Scientist: How does a nanobody grip a surface that mixes exposed backbone, greasy helix side chains and charges of both signs? That is the problem posed by this DUF302 domain-containing protein from a Bdellovibrionales bacterium.

The target is: MKLLLTLLVAGMFNAPTAWSAAGLVSVASQNDVQRTVDLLKQKAKTFGFEVVLVLDNASKTKDKKHGKLLLLDNPKHEWPLLSKSDTIGVDLPLKVLTFADKEGQVWMTYMDPRSIAARHNVSDSDEAEKLADALSSLTLVAATGKRQN

The starting nanobody is: QVQLVESGGGSVQAGGSLRLSCVASGDISSIRVFGWFRQAPGKEREGVAALARRTGIAYYADSVKGRFTVSLDNAKNTVYLQMNSLKPEDTALYYCAAGSFTPGPSGGYLLIVYWGQGTQVTVSA

Predicted starting complex, target first:
Amino acid sequence: MKLLLTLLVAGMFNAPTAWSAAGLVSVASQNDVQRTVDLLKQKAKTFGFEVVLVLDNASKTKDKKHGKLLLLDNPKHEWPLLSKSDTIGVDLPLKVLTFADKEGQVWMTYMDPRSIAARHNVSDSDEAEKLADALSSLTLVAATGKRQN
Amino acid sequence: QVQLVESGGGSVQAGGSLRLSCVASGDISSIRVFGWFRQAPGKEREGVAALARRTGIAYYADSVKGRFTVSLDNAKNTVYLQMNSLKPEDTALYYCAAGSFTPGPSGGYLLIVYWGQGTQVTVSA
């Protein structure tokens, strides 16, 4: 039997949490934080996103190199969501947090746009589905993408 | 768990075509996105194409846009990469990948990336 070797990268959160991660999606990266962010920025337009802002030190640890937050704008799919809810703008534009955990594993973490829509009572949104698919595709490509420096 | 098996690689002269196939098995319902990647000798692996499973929307690297087409046959759980107008710089080991939602700690999800073994594409001048 030929068994294709598949690498399963499980997210490792070392502490018991008193908080819910509901709606979060985490993607392991094979690159360091800076390179992961550079790939996200480089590839964003391919998936319909514009990078609005990059916030350094967005994951506050003893090592300030652990986190960067990207704000990603997609007016085509975000404008219809904004028109359907008075409150959804608190969760838009979309954000991807890139950080290194205590073992040195780099992660990209974002709130699933479908969960964002549900939180604001915007049910059955094609726009949220398209945003979710775009983020999954972008983060997949950035996880093992070509280095740029 | 997801298993991916690529096929369809080979040697072709510049200007030729090849179609790569990737058969998915296992927990297929959890797959959200497929990707094709390639790694040329001495280079890092790079993303070539991605396909969102639910919407069918495809994304391409600039270097292959207009020449390559990714598609999915849901009935066969098979992702294709049709490669036309091949160039020597397309020579690489091509990998299929799948991003799968797996329950994570504290009620979140992981997007776990599964990889195939790769299939070689060689384009001669």
């Amino acid at each position: 039997m030929k068994l294709l070797l598949t690498l399963l990268v499980a997210g490792m959160f070392n502490a018991p949490t008193a908080w819910s991660a509901a709606g979060l999606v985490s993607v392991a990266s094979q690159n360091d934080v800076q390179r992961t962010v550079d790939l996200l920025k480089q590839k964003a337009k391919t998936f319909g996103f514009e990078v609005v802002l990059v916030l350094d030190n967005a994951s506050k640890t003893k090592d300030k190199k652990h986190g960067k937050l990207l704000l990603l704008d997609n007016p085509k799919h975000e404008w219809p969501l904004l028109s359907k809810s008075d409150t959804i703008g608190v969760d838009l534009p979309l954000k991807v947090l890139t950080f290194a955990d205590k073992e040195g594993q780099v992660w990209m973490t974002y709130m699933d746009p479908r969960s964002i829509a549900a939180r604001h009572n915007v049910s059955d949104s094609d726009e949220a589905e398209k945003l979710a698919d775009a983020l999954s595709s972008l983060t997949l490509v950035a996880a093992t993408g070509k280095r740029q420096n | 768990q997801v298993q991916l098996v690529e096929s369809g690689g080979g040697s072709v002269q510049a200007g030729g075509s090849l179609r790569l196939s990737c058969v998915a098995s296992g927990d297929i319902s959890s797959i959200r996105v497929f990707g094709w990647f390639r790694q040329a000798p001495g280079k890092e692996r790079e993303g070539v194409a991605a396909l969102a499973r639910r919407t069918g929307i495809a994304y391409y690297a600039d270097s292959v846009k207009g020449r390559f087409t990714v598609s999915l046959d849901n009935a066969k759980n098979t992702v294709y990469l049709q490669m036309n107008s091949l160039k020597p710089e397309d020579t690489a080991l091509y990998y299929c990948a799948a991003g799968s939602f797996t329950p994570g700690p504290s009620g979140g999800y992981l997007l776990i990336v599964y990889w195939g073994q790769g299939t070689q594409v060689t384009v001669s001048a």

Colleague: Each patch calls for different chemistry. All structures and binding changes here are computed by a model, not measured. Numbering runs sequentially along each chain, with no antibody scheme. Swaps are always in the binder, and the reference is the best design so far.

Scientist: The first step is Y59L+G107P+Y109R. Y59 rests on target T46, F47 and S137, G107 skims target A21 to G23, and Y109 pairs its backbone with target L24 and S26. What happens to predicted binding?

Colleague: It falls sharply, and the start remains the reference. No reliable pose emerges. Losing aromatic packing or stiffening CDR3 could each be responsible.

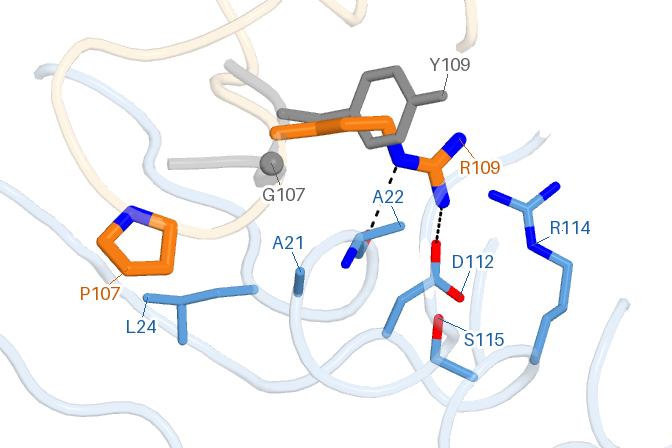
Y109R and G107P near target A21, L24 and D112, with old side chains gray, new ones orange and target residues blue. Here and below, any dashes link polar atoms that lie close in one sampled model; the description keeps to bonds found in a majority of the models.

Scientist: Next is V33N+A52N+Y59V. V33 sits against target S136, S137 and L140, A52 against target D133, and Y59 against target F47. Is the prediction better, worse or the same?

Colleague: Much worse, so the reference stays. The model cannot place this binder convincingly. The swaps may strip away too much nonpolar contact with the target's helices.

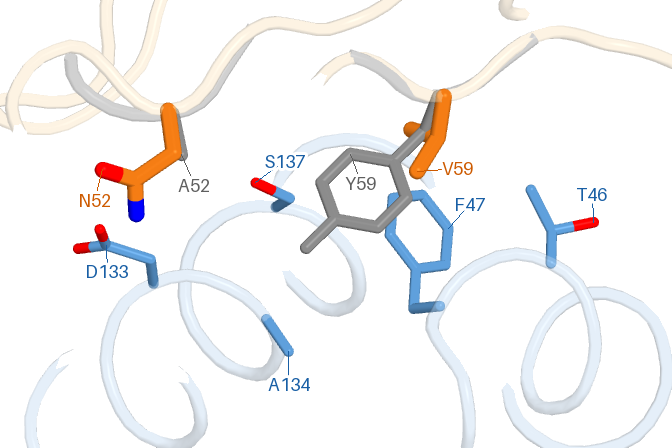
Y59V and A52N laid onto the earlier pose, near target T46, F47, D133 and S137.

Scientist: S106N+Y109Q changes two backbone partners: S106 bonds to target A21, Y109 to target L24 and S26. Keep or toss?

Colleague: Keep; predicted binding improves, making this the reference. Those backbone hydrogen bonds all survive. Binder R45 gains a hydrogen bond to target T144, while binder E44 loses its salt bridge to target R147. The contacts don't clearly explain the gain.

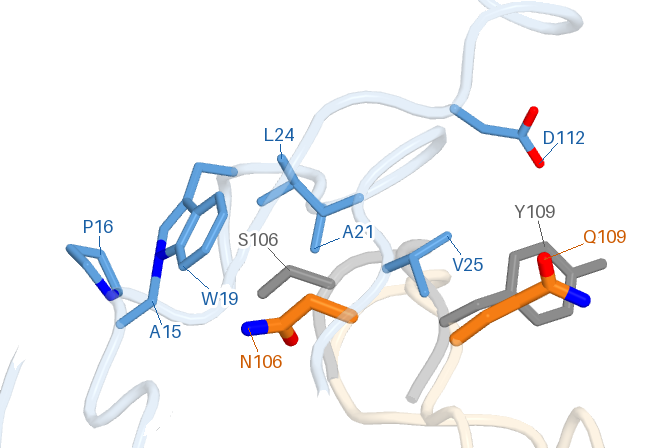
S106N and Y109Q near target W19, A21, L24 and V25.

Scientist: In V33L+G107D+G108A, V33 contacts target S136, S137 and L140, while the glycines only brush the target around A21 and A22. Does it strengthen or weaken the modelled complex?

Colleague: It weakens it, and we drop it. D107 hydrogen-bonds to target S20 and A108 meets target A21 and L24, but L33 loses target S137 and binder R45 loses its bond to target T144. The new contacts may not repay the loss of glycine's backbone freedom.

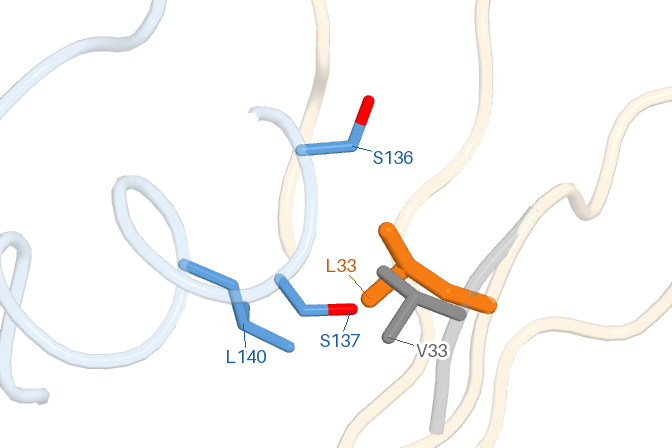
V33L beside target S136, S137 and L140.

Scientist: Now R32Q+F101L. R32 forms a salt bridge with target D133 but lies near the like-charged target R114. F101 leans on target V25. How does computed affinity respond?

Colleague: It goes up, giving a new reference. Q32 hydrogen-bonds to R114, and L101 still covers V25. Trading repulsion for a hydrogen bond plausibly outweighs the lost salt bridge, though the leucine may contribute too.

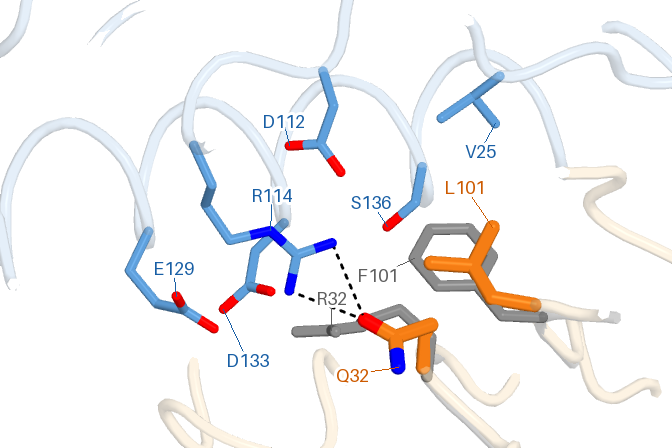
R32Q and F101L near target V25, R114 and D133.

Scientist: With A52N+N106L, A52 touches target D133, and N106 lies against target W19 while bonding to the A21 backbone. Better, worse or the same?

Colleague: Far worse in the prediction, so neither carries forward. N52 hydrogen-bonds to D133, but L106 has no lasting contact. Binder Q32, L101 and L111 also lose contacts with target R114, V25 and S136, respectively. Leucine can make the same backbone bond as asparagine, so its loss suggests the loop shifts.

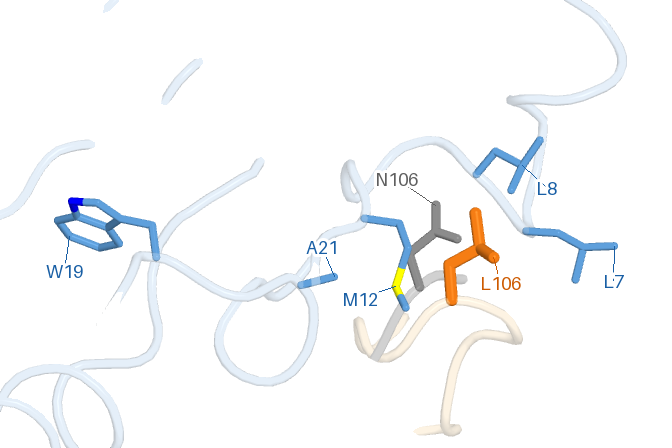
N106L near target M12, W19 and A21.

Scientist: Take G35K+L111F. G35 grazes target L140. L111 bonds to the target's S26 backbone and nestles against its V27 and S136. Keep or toss?

Colleague: Toss; predicted binding worsens greatly. K35 reaches target L140 and V141, and F111 adds L140, but binder V33 loses target S136 and binder Y59 loses target T46. The extra bulk may wedge the surfaces apart, and lysine puts a charge against a greasy patch.

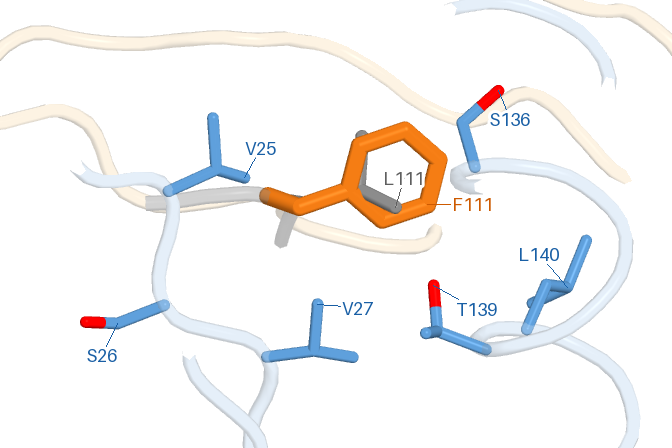
L111F among target V27, S136, T139 and L140.

Scientist: Then Q32E+F34I+V113T. Q32 hydrogen-bonds to target R114, F34 just reaches target L140, and V113 presses on it. Stronger or weaker?

Colleague: Much weaker by prediction, with no trustworthy pose, so the reference holds. Glutamate might suit R114, but target D133 is also near. Threonine brings a hydroxyl toward L140, and changing F34 could disturb the nanobody's core. These causes can't be separated.

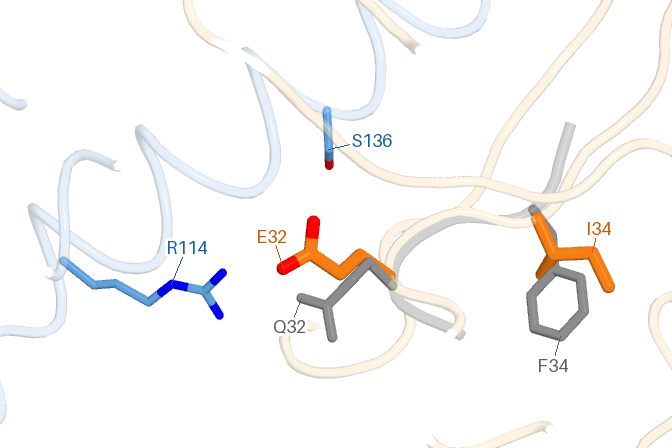
Q32E and F34I laid onto the earlier pose, near target R114 and S136.

Scientist: In G99A+Q109Y+V113I, G99 has no regular partner, Q109 pairs with the target's L24 and S26 backbone, and V113 contacts target L140. Which way does predicted affinity move?

Colleague: Up, and this becomes the reference. The restored Y109 keeps the backbone bonds and adds contact with target V25. I113 stays on L140, which A99 now brushes and binder V33 leaves. Modest added nonpolar bulk probably fills the interface better. Evidently Q109 isn't essential, although it came in with an earlier gain.

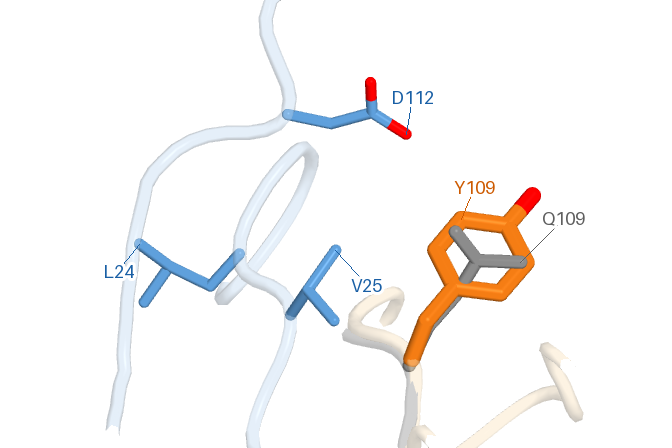
Q109Y near target L24, V25 and D112.

Scientist: What about G104L+N106D? G104 makes no consistent contact, and N106 holds target W19 and A21. Better, worse or the same?

Colleague: About the same in the model, so the reference is unchanged. L104 finds no partner. D106 rests on A21 but loses W19 and the backbone bond, which suggests those contacts are dispensable, at least in this pair.

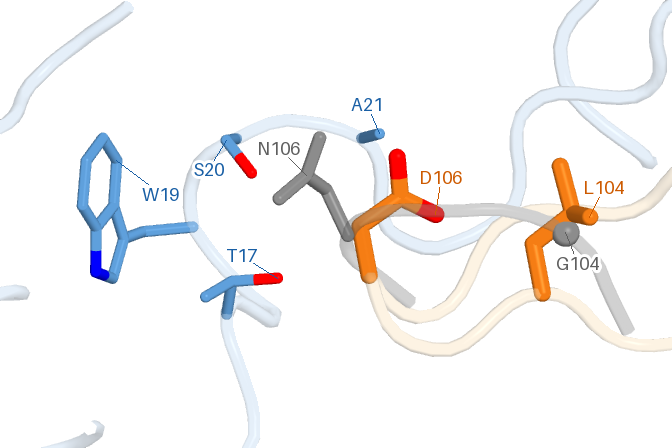
N106D and G104L near target W19, S20 and A21.

Scientist: Consider N106Y+Y109P. N106 again starts at target W19 and A21, while Y109 lies on target V25 and bonds to the L24 and S26 backbone. Keep or toss?

Colleague: Toss; predicted binding drops steeply. P109 keeps the S26 bond but loses the L24 bond, consistent with proline having no backbone NH to donate. Y106 moves to target F99 and W107, and binder L101 leaves V25. The loop appears to rearrange.

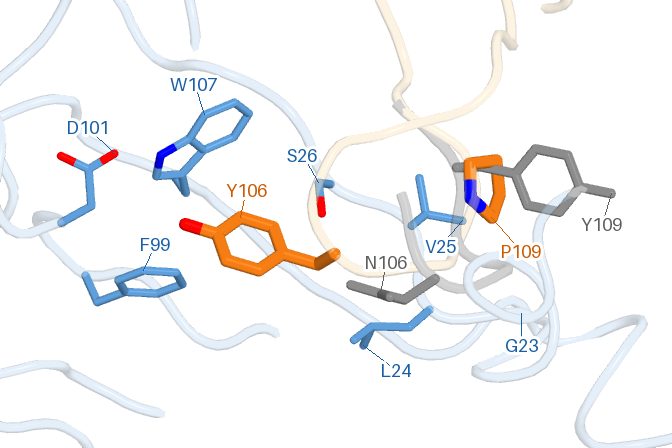
N106Y and Y109P, with the old binder laid onto the new pose, near target L24, S26, F99 and W107.

Scientist: Y59D+N106I alters Y59, against target T46, F47 and S137, and N106, against target W19 and A21. Does the complex strengthen or weaken?

Colleague: It is predicted to weaken greatly, with no dependable pose, and we discard it. Aspartate replaces a ring beside F47 with a charge near target D133. Every variant replacing Y59 has fared very badly, suggesting the ring matters, though it never changes alone.

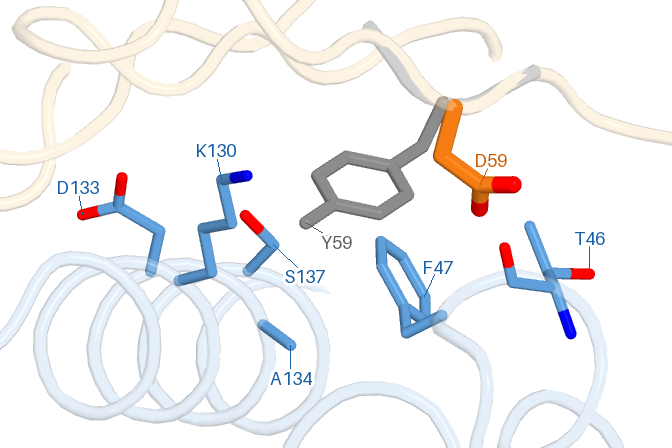
Y59D laid onto the earlier pose, near target T46, F47, D133 and S137.

Scientist: In I57L+L101F, I57 lies along target K130 and L101 on target V25. What does computed affinity do?

Colleague: It goes down, so the reference stands. Both positions keep their partners, and the contacts offer no clear explanation. Both comparisons at 101 favor the design with leucine, but each includes another swap.

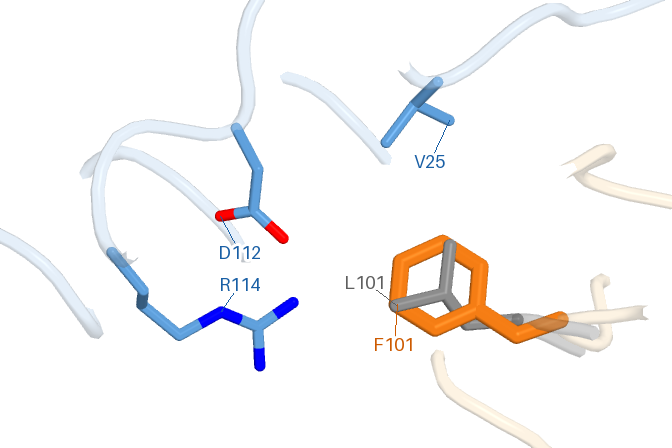
L101F near target V25, D112 and R114.

Scientist: Now G35L+L111I. G35 is just within reach of target L140, and L111 engages target S26, V27 and S136. Better, worse or the same?

Colleague: Predicted to be far worse, so we drop it. No credible pose is found. As with G35K+L111F, a side chain at 35 may crowd L140, or 111 may need leucine's particular shape.

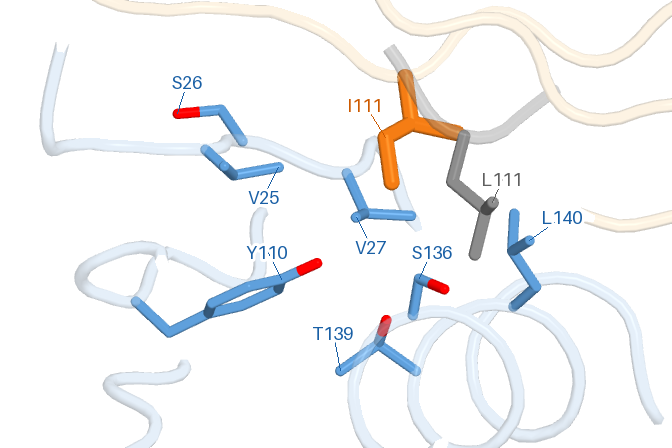
L111I among target S26, V27, S136 and L140.

Scientist: In A50S+A52G, A50 lightly touches target F47 and S137, and A52 sits against target D133. Keep or toss?

Colleague: Keep; predicted binding improves, and this is the new reference. S50 hydrogen-bonds to S137, while G52 only skims D133. Binder Q32 and V33 now reach D133, although binder V33 and Y59 lose S137, and Y59 also loses target T46. The hydroxyl probably satisfies a polar partner, while the missing methyl may let the helix settle differently.

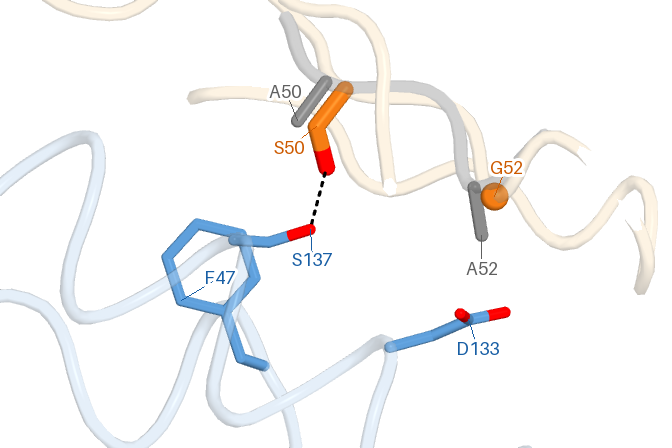
A50S and A52G near target F47, D133 and S137.

Scientist: Which design is best overall?

Colleague: That last one, with a confidently modelled interface and far better predicted binding than the start. It carries R32Q+A50S+A52G+G99A+F101L+S106N+V113I.

Its sequence is: QVQLVESGGGSVQAGGSLRLSCVASGDISSIQVFGWFRQAPGKEREGVASLGRRTGIAYYADSVKGRFTVSLDNAKNTVYLQMNSLKPEDTALYYCAAASLTPGPNGGYLLIIYWGQGTQVTVSA

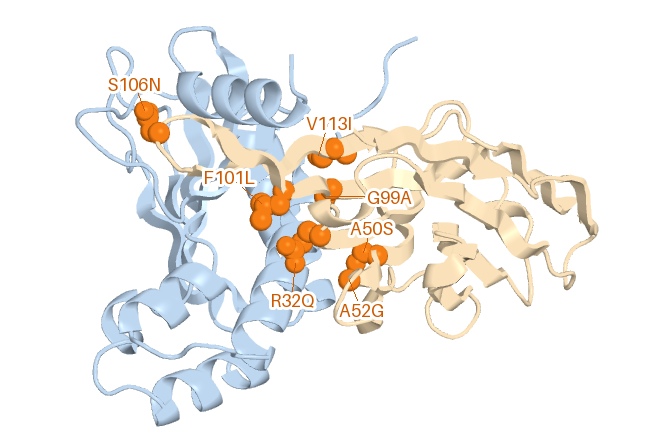
The whole final complex, with the target pale blue, the binder pale orange and side chains that differ from the start as orange spheres.

Scientist: So what does this target want from a binder?

Colleague: The predictions favor a CDR3 that pairs with the target's L24 to S26 strand through binder Y109 and L111, with binder L101 on target V25 and L110 on target W107. The target's L140, V141 and T144 patch suits nonpolar cover from binder F37, I113 and W115, and target F47 suits binder Y59's ring.

Around target R114, D133 and S137, they favor neutral hydrogen bonders, binder Q32, S50 and T55, with glycine at 52. Binder 106 fares best with small polar side chains.

They disfavor proline at binder 109, large side chains at 35, bulky hydrophobics at 106, a charge at 32, and replacing Y59 or L111. Since the swaps come in groups, each preference remains an inference.